The target is TsaE, a tRNA threonylcarbamoyladenosine biosynthesis protein from Phaeovibrio sulfidiphilus.

Target sequence: MLPETTPPPRPRLLLPDQDATERLGAVLARHSRPGDVFALWGDLGAGKSTLARAFVRALTGPDEDVPSPTYTLVQTYEPHDPERALIWHFDFYRLEDPDEAPALDIDDAFSLGVSLLEWPGQLGPHLPSRRLDIVLDLSPDGADNPGLRTATLEPHGASWASRLPVLLTAFEDT

Starting minibinder, 76 residues: MEPFLEELERLDGKLTEVKINFDDITITIRELPNGKVVVTLSARRNGRHREVKMLMAFDEIDEEVILEELERAFRR

A model of the two together, with the target as the first chain:
């Protein structure tokens, strides 16, 4: 029997309430580095905007208004620490053609900033190959906890795979 | 906002890029090859720069939508 080389683990975190989702967002923000892309997957109501808002507030302040846009696809935020990269919050729900995305400055965001992508599938071929996917689901295992969410962390690229244990430990310590 | 809408009407036919300044708020409108526009609202908030980008068809540009985004993003 040969052990097979496997892809990095895809840990699944239990998020029993909105506070847990917010704590995850804050952990991700504090460990973020320039060029990081966080792709937020999940249906409406899975917690994407809650996580994104907590991420932004962790770096800009608790009162930062992080609205859910109707027409807005991009919002930028300067962290209070001037050494940190600009935060780019994208919501691609209304993006109809992936080739419109370059006009939204995604090249600058993905190279220089820290990017949060809601509805990342809309980017098609523009979705960066090096990213962390955060897959948010209503709990399929939580029949007795209808508000229970899960977050599956799927690293893309060796750098993300090596960083994942630090993120897990940090989340467990919150 | 009326000068902004009058500028759009005047440039109907070919609109590459327009920049409009209101004190510390800049509105940039750039037409894409497919006929949609990117509207960028840029300003300082609490001494920090903030930028918002919207994507819409030219005929979907709505003063009320832009004013709502200004109010949400750049309240004093």
């Amino acid at each position: 029997m040969l052990p097979e080389t496997t892809p990095p683990p895809r840990p699944r975190l239990l998020l029993p309430d909105q506070d847990a989702t917010e704590r995850l967002g804050a952990v991700l923000a504090r460990h973020s580095r320039p060029g990081d892309v966080f792709a937020l997957w999940g249906d409406l109501g899975a917690g994407k905007s809650t996580l994104a808002r907590a991420f932004v507030r962790a770096l800009t302040g608790p009162d930062e208004d992080v609205p859910s846009p109707t027409y807005t696809l991009v919002q930028t935020y300067e962290p209070h620490d001037p050494e940190r990269a600009l935060i780019w919050h994208f919501d691609f729900y209304r993006l109809e053609d992936p080739d419109e995305a370059p006009a939204l400055d995604i090249d600058d965001a993905f190279s220089l900033g820290v990017s949060l992508l809601e509805w990342p599938g809309q980017l098609g071929p523009h979705l960066p190959s090096r990213r962390l996917d955060i897959v948010l689901d209503l709990s399929p295992d939580g029949a007795d906890n209808p508000g229970l969410r899960t977050a599956t962390l799927e690293p893309h690229g060796a750098s993300w795979a090596s960083r994942l244990p630090v993120l897990l430990t940090a989340f467990e310590d919150t | 906002m009326e000068p902004f809408l009058e500028e759009l009407e005047r440039l109907d036919g070919k609109l590459t890029e327009v920049k409009i300044n209101f004190d510390d708020i800049t509105i940039t409108i750039r037409e894409l090859p497919n006929g949609k526009v990117v509207v960028t609202l840029s300003a300082r908030r609490n001494g920090r720069h903030r930028e918002v980008k919207m994507l819409m068809a030219f005929d979907e540009i709505d003063e009320e939508v832009i004013l709502e985004e200004l109010e949400r993003a750049f309240r004093r």

The site centres on a target strand running from Leu73 to Tyr77, which pairs with the binder's fourth strand. On one side lie target loops carrying Glu64, Asp65, Tyr71 and Thr72; on the other are Glu96, Glu100, Ala103, Leu104 and Asp105. Nothing here has been assayed: every structure and every effect on binding is a model's prediction.

Mutations are always in the binder. Each design is built on and compared with the incumbent, the best design so far.

Q: Binder Lys36 forms salt bridges with target Glu96 and Glu100. Binder Arg50 bridges to target Glu64, hydrogen-bonds to Gln75 and the Asp65 backbone, and lies against Tyr77. Are Lys36→Asn and Arg50→Asn predicted to make a better binder?

A: No, a worse one. Asn36 keeps a hydrogen bond to target Glu100, while Asn50 only grazes the target. Losing two positive charges beside acidic residues probably hurts, though their shares cannot be separated.

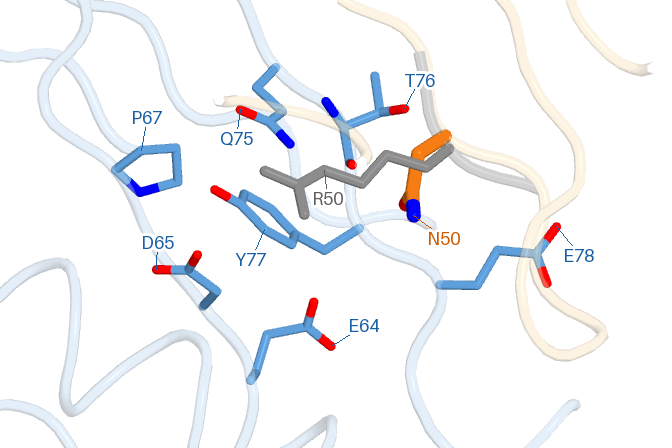
Arg50→Asn near target Glu64, Asp65, Gln75 and Tyr77, with the old side chain gray, the new one orange and target residues blue. Here and below, any dashes link polar atoms that lie close in one sampled model; only those that persist from model to model count as bonds in the text.

Q: Binder Arg50 has those same partners, and loop residue Glu60 just brushes target Tyr71. With Arg50→Leu and Glu60→Pro, is predicted binding tighter or looser?

A: Looser. Leu50 hardly reaches target Glu64, Pro60 makes no lasting contact, and binder Met56 leaves Tyr71. Leucine cannot replace arginine's polar bonds, a likely cause, although the proline may contribute.

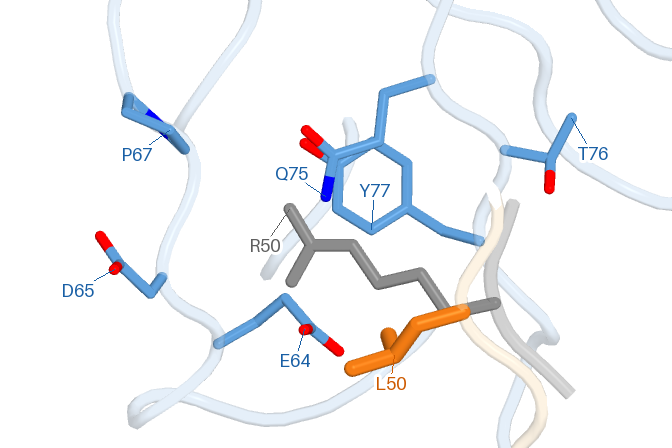
Arg50→Leu beside target Glu64, Asp65, Gln75 and Tyr77.

Q: Binder Leu32, in the second strand, rests on target Ala103, and Arg48, in the fourth, on target Glu78. True or false: Leu32→Val with Arg48→Lys is predicted to bind less tightly.

A: False; predicted binding is roughly equal. Both replacements keep their partners, as suits conservative mutations. Binder Val38 gains contact with target Ala103, while Asn34 loses its hydrogen bond to target Glu100.

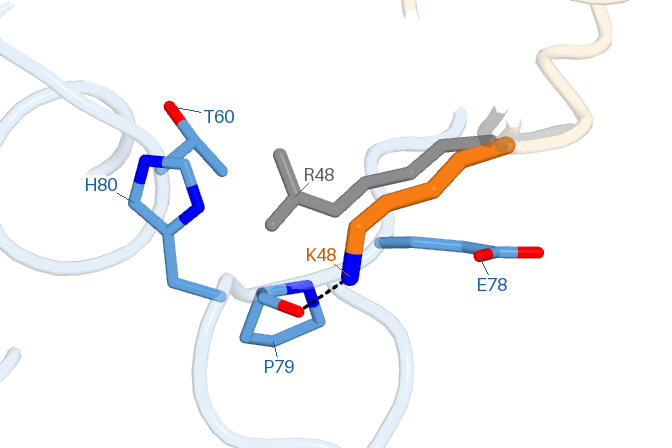
Arg48→Lys with target Glu78, Pro79 and His80.

Q: In the pairing strand, binder Glu51 hydrogen-bonds through its backbone to target Thr76 but sits near the like-charged Asp105. Binder Leu55 touches target Leu73 and Glu100. How do Glu51→Leu and Leu55→Ile affect the modelled bound state?

A: It is stabilised, and this design becomes the incumbent. Leu51 keeps the bonds to Thr76 without the charge repulsion, and Ile55 also reaches target Leu104. Either could explain the gain, and both residues are β-strand compatible.

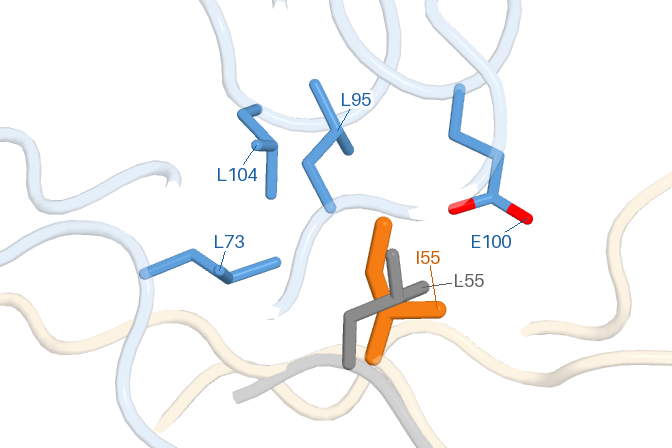
Leu55→Ile among target Leu73, Leu95, Glu100 and Leu104.

Q: Binder Glu69, in the second helix, hydrogen-bonds to target Thr70 and Thr72, while terminal Arg76 has no lasting contact. Do Glu69→Asp and Arg76→Met improve predicted binding?

A: No, it is about the same. Asp69 bonds to the target backbone from Thr70 to Thr72, and Met76 stays free. Binder Arg50 and Val52 lose contact with target Gln75, perhaps offsetting the new bonds.

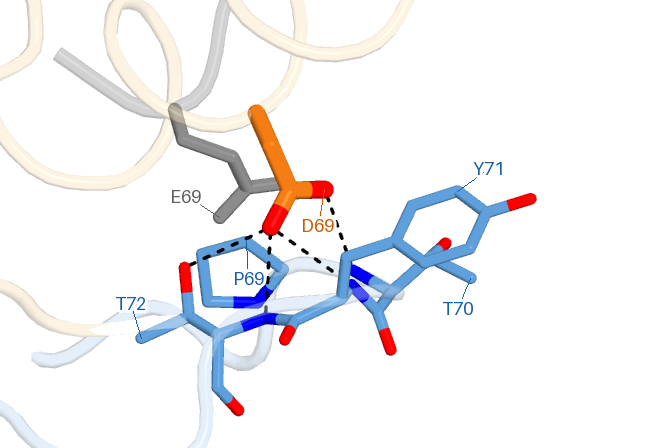
Glu69→Asp against target Pro69, Thr70, Tyr71 and Thr72.

Q: Binder Met54, in the pairing strand, and Val65, in the second helix, both touch target Tyr71. Should Met54→Trp with Val65→Ile bind more tightly or more loosely?

A: More tightly, the model predicts, so both mutations join the incumbent. Trp54 covers target Tyr71 and Thr72, Ile65 stays on Tyr71, and binder Val38 gains target Ala103. Larger hydrophobic side chains plausibly bury the tyrosine ring better, though neither is tested alone.

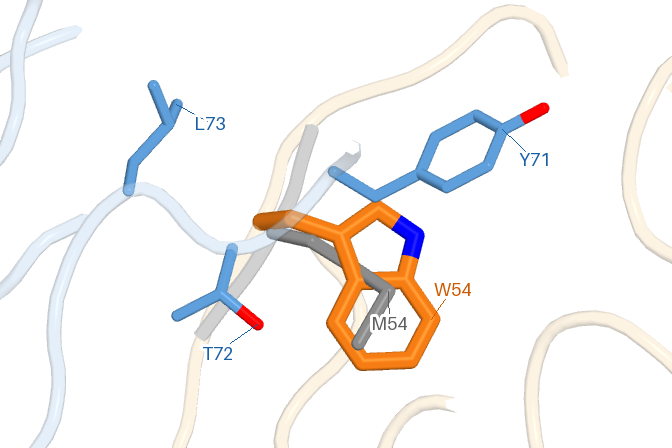
Met54→Trp beside target Tyr71, Thr72 and Leu73.

Q: Binder Lys36 pairs with target Glu96 and Glu100, and Val52 sits against target Thr72 and Gln75. True or false: Lys36→Glu with Val52→His weakens predicted binding.

A: True, and by a large margin. Glu36 puts a negative charge beside two others, the likeliest cause. His52 keeps valine's partners, but its bulk may also matter, since neighbouring binder Arg50 and Lys53 each lose a contact.

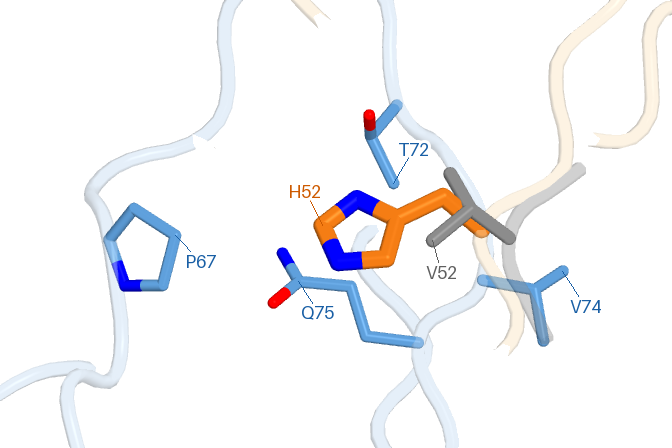
Val52→His with target Pro67, Thr72, Val74 and Gln75.

Q: Binder His49 skims target Glu78, and helical Leu67 has no steady partner. What do His49→Asn and Leu67→Lys do to the modelled bound state?

A: It is essentially unaltered. Asn49 hydrogen-bonds to Glu78 through both backbone and side chain, while Lys67 stays clear. Bonds at the interface's edge may gain little over bonds to water.

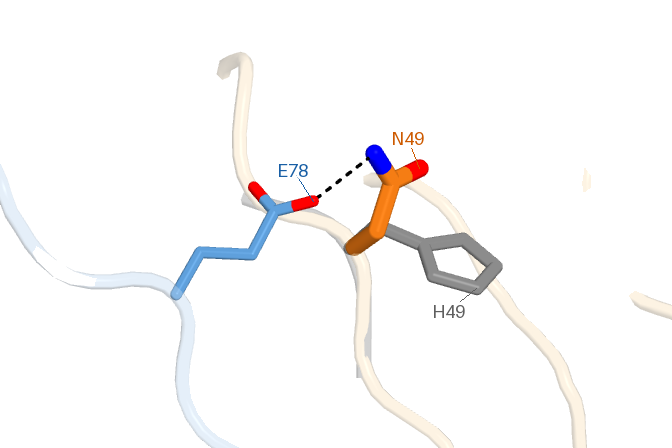
His49→Asn next to target Glu78.

Q: In the incumbent, binder Arg48 forms a salt bridge with target Glu64, and His49 lightly touches target Glu78. Do Arg48→Lys and His49→Asn give a better predicted binder?

A: No, it is much the same. Asn49 again bonds to Glu78, while Lys48 loses the bridge. The effects might cancel, or both might be small.

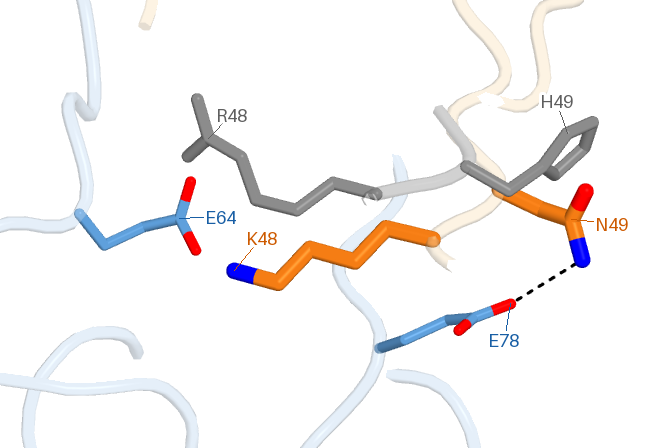
Arg48→Lys and His49→Asn with target Glu64 and Glu78.

Q: Binder Glu6, in the first helix, makes no lasting target contact, and Arg48 bridges to target Glu64. Do Glu6→Arg and Arg48→Lys tighten or loosen predicted binding?

A: Neither; it is expected to bind about as well. Arg6 stays away, and Lys48 merely brushes target Glu78. With no Asn49 to compensate, this suggests that Arg48's bridge is dispensable.

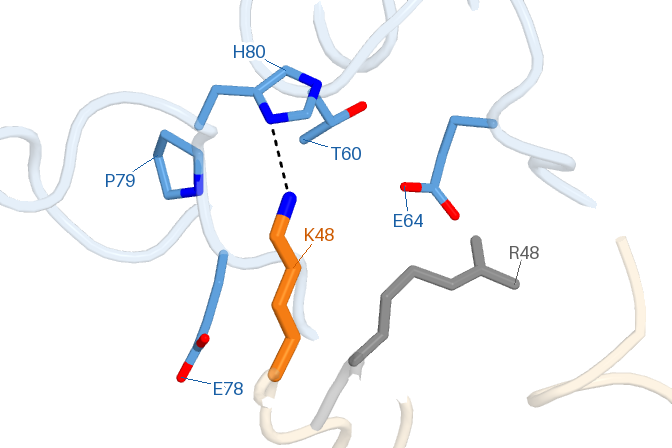
Arg48→Lys near target Glu64, Glu78, Pro79 and His80.

Q: Binder Lys53 pairs its backbone with target Leu73 and Val74, lies along Val74 and Leu104, hydrogen-bonds to the Ala103 backbone and bridges to Asp105. Binder Arg75 bridges to target Asp65. True or false: Lys53→Leu with Arg75→Lys is predicted to bind less tightly.

A: True. Leu53 preserves the strand pairing and hydrophobic contacts but loses both side-chain bonds, and Lys75 scarcely reaches Asp65. Either position could be responsible.

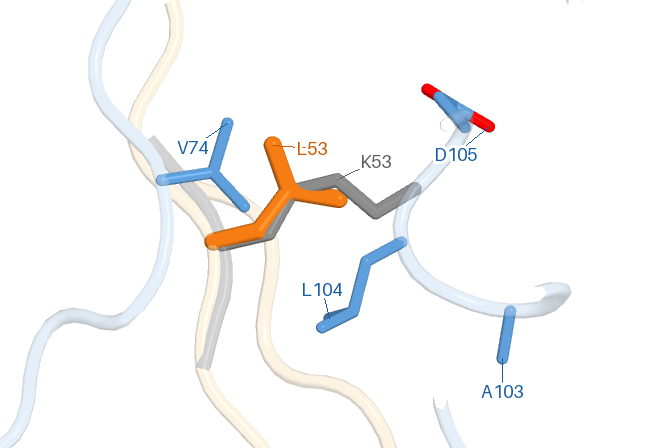
Lys53→Leu among target Val74, Ala103, Leu104 and Asp105.

Q: Binder loop residue Asn34 hydrogen-bonds to target Glu100, and Lys36 bridges to target Glu96 and Glu100. How does the modelled bound state respond to Asn34→Leu and Lys36→Arg?

A: It is about as stable. Leu34 drops out of contact, but Arg36 keeps both salt bridges. Positive charge at 36 appears to matter more than the asparagine's bond.

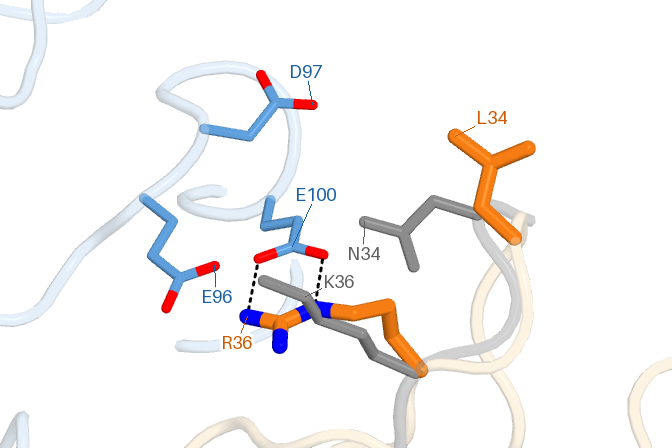
Lys36→Arg and Asn34→Leu with target Glu96, Asp97 and Glu100.

Q: Binder Lys53 bonds to target Ala103 and Asp105, and Arg75 to target Asp65. Are Lys53→Phe and Arg75→Asn predicted to make a better binder?

A: No, a worse one. Phe53 keeps the strand pairing and reaches target Trp88, while Asn75 still touches Asp65, but both salt bridges are gone. The added aromatic contact apparently cannot make up for what the two positions lose.

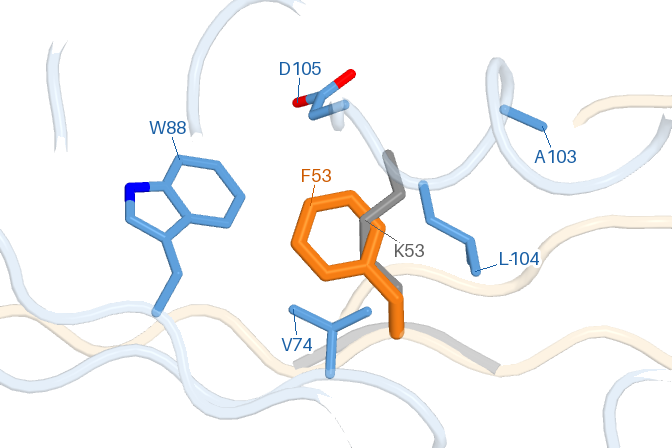
Lys53→Phe with target Val74, Trp88, Leu104 and Asp105.

Q: Binder Arg50 bridges to target Glu64 and rests on Gln75 and Tyr77, while binder Arg76 grazes target Asp63. Is Arg50→Tyr with Arg76→Lys expected to bind more tightly or more loosely?

A: More loosely, unfortunately. Tyr50 makes only glancing contacts, and Lys76 none that last. Asparagine, leucine and tyrosine at 50 all accompany a predicted decline, which points to arginine's charge and reach.

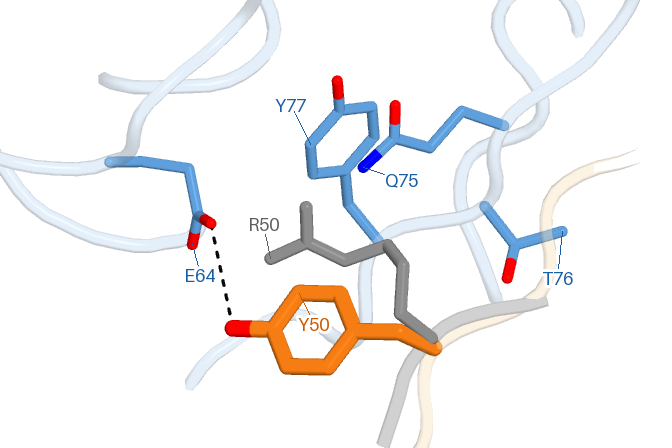
Arg50→Tyr beside target Glu64, Gln75, Thr76 and Tyr77.

Q: Binder Lys53 bridges to target Asp105, and helical Arg72 lies on target Pro67 and Pro69. True or false: Lys53→Glu with Arg72→Met loosens predicted binding.

A: False; it is roughly equal. Glu53 keeps the strand pairing and touches target Val74 and Leu104, but faces Asp105 with a like charge. Met72 stays on both prolines, and binder Arg30 takes over the bond to target Ala103. The contacts do not fully explain this tolerance, which suggests that Lys53's salt bridge is not essential.

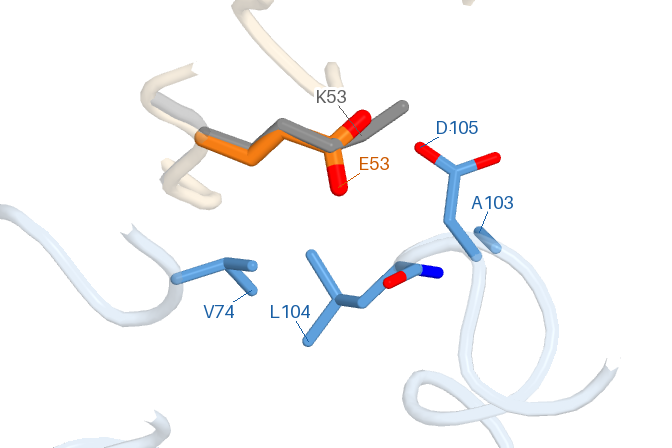
Lys53→Glu among target Val74, Ala103, Leu104 and Asp105.

Q: Binder Lys53 pairs with target Leu73 and Val74, and Ile55 touches target Leu73, Glu100 and Leu104. How would you characterise the impact of Lys53→Leu and Ile55→Leu on the modelled bound state?

A: It is strongly destabilised. Leu53 loses the backbone pairing, and Leu55 no longer reaches Leu104. Since Leu53 stays paired when Ile55 is present, the isoleucine may help hold the strand in place.

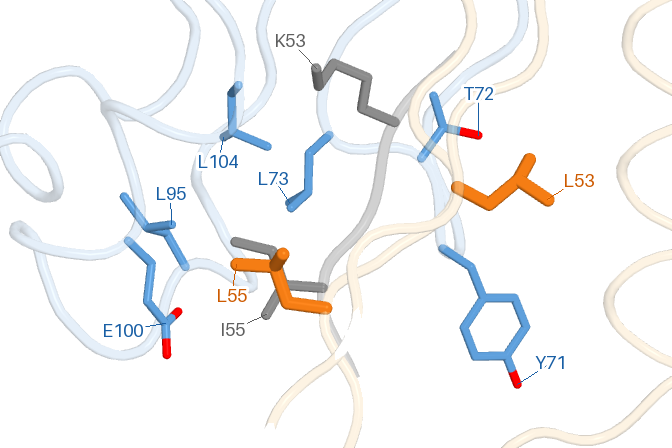
Lys53→Leu and Ile55→Leu near target Thr72, Leu73, Glu100 and Leu104, with the old binder laid onto the new pose.

Q: Binder Lys36 bridges to target Glu96 and Glu100, and Lys53 lies against target Val74, Leu104 and Asp105. Do Lys36→Ser and Lys53→Trp improve predicted binding?

A: No, it is far worse. The model cannot place this binder reliably, so its contacts are unknown. Lost charge at 36 and crowding by tryptophan at 53 are possible causes.

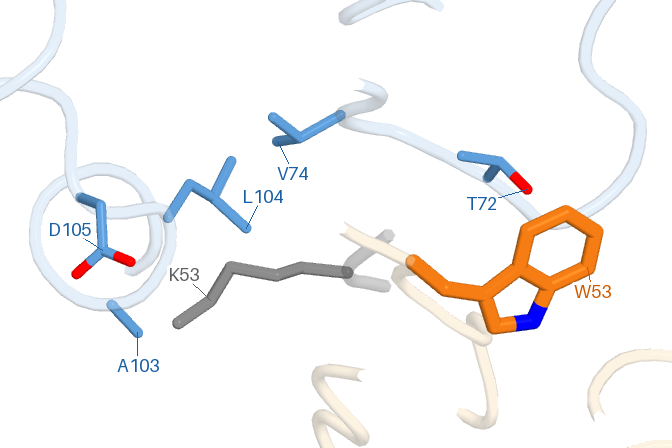
Lys53→Trp with target Val74, Ala103, Leu104 and Asp105.

Q: Binder Val52 rests on target Thr72 and Gln75, and Lys53 bonds to target Ala103 and Asp105. With Val52→Ala and Lys53→Leu, is predicted binding tighter or looser?

A: Looser. Ala52 hardly meets its neighbours, and Leu53 keeps the strand pairing without lysine's side-chain bonds. Thinner packing may contribute, but every design with Leu53 declines, so alanine cannot be singled out.

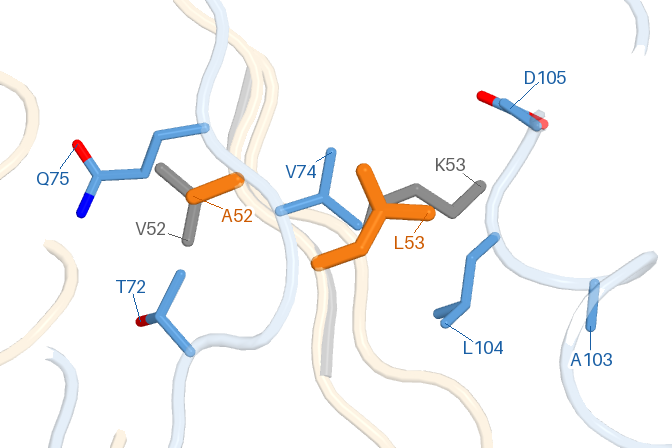
Val52→Ala and Lys53→Leu with target Thr72, Val74, Gln75, Leu104 and Asp105.

The best design carries Glu51→Leu, Met54→Trp, Leu55→Ile and Val65→Ile. It is predicted to bind far better than the start, with a confidently modelled interface.

Final sequence: MEPFLEELERLDGKLTEVKINFDDITITIRELPNGKVVVTLSARRNGRHRLVKWIMAFDEIDEEIILEELERAFRR

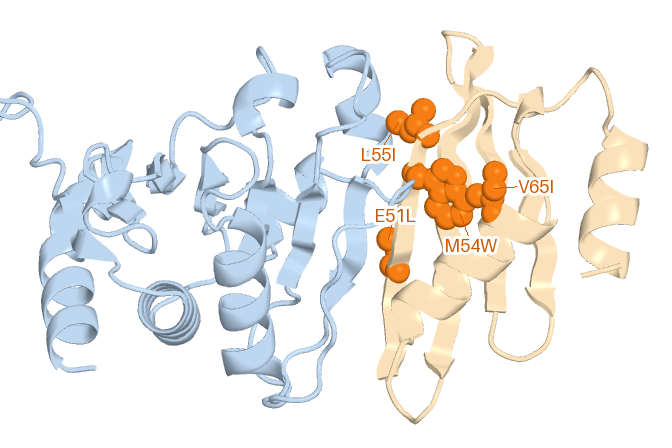
The final complex, with the target pale blue, the binder pale orange and side chains that differ from the start as orange spheres.

The predictions favor a binder strand whose backbone, at positions 51 and 53, pairs with target Leu73, Val74 and Thr76. Around it they favor hydrophobic side chains: Leu51 in place of an acid near target Asp105, Val52 against Thr72 and Gln75, Ile55 reaching Leu104, and Trp54 and Ile65 on Tyr71. The acidic flanks suit lysine or arginine at binder position 36, facing target Glu96 and Glu100, and arginine at 50, facing Glu64. Keeping binder Arg75 near target Asp65 also looks prudent.

Because mutations come in pairs, these preferences are inferences. The predictions argue against an acidic or neutral residue at binder position 36, against giving up Arg50, and against leucine or aromatic residues at 53, where lysine serves and glutamate is tolerated alongside Met72. The changes tried at binder positions 32, 34, 48, 49 and 69 make little predicted difference, even when they add hydrogen bonds.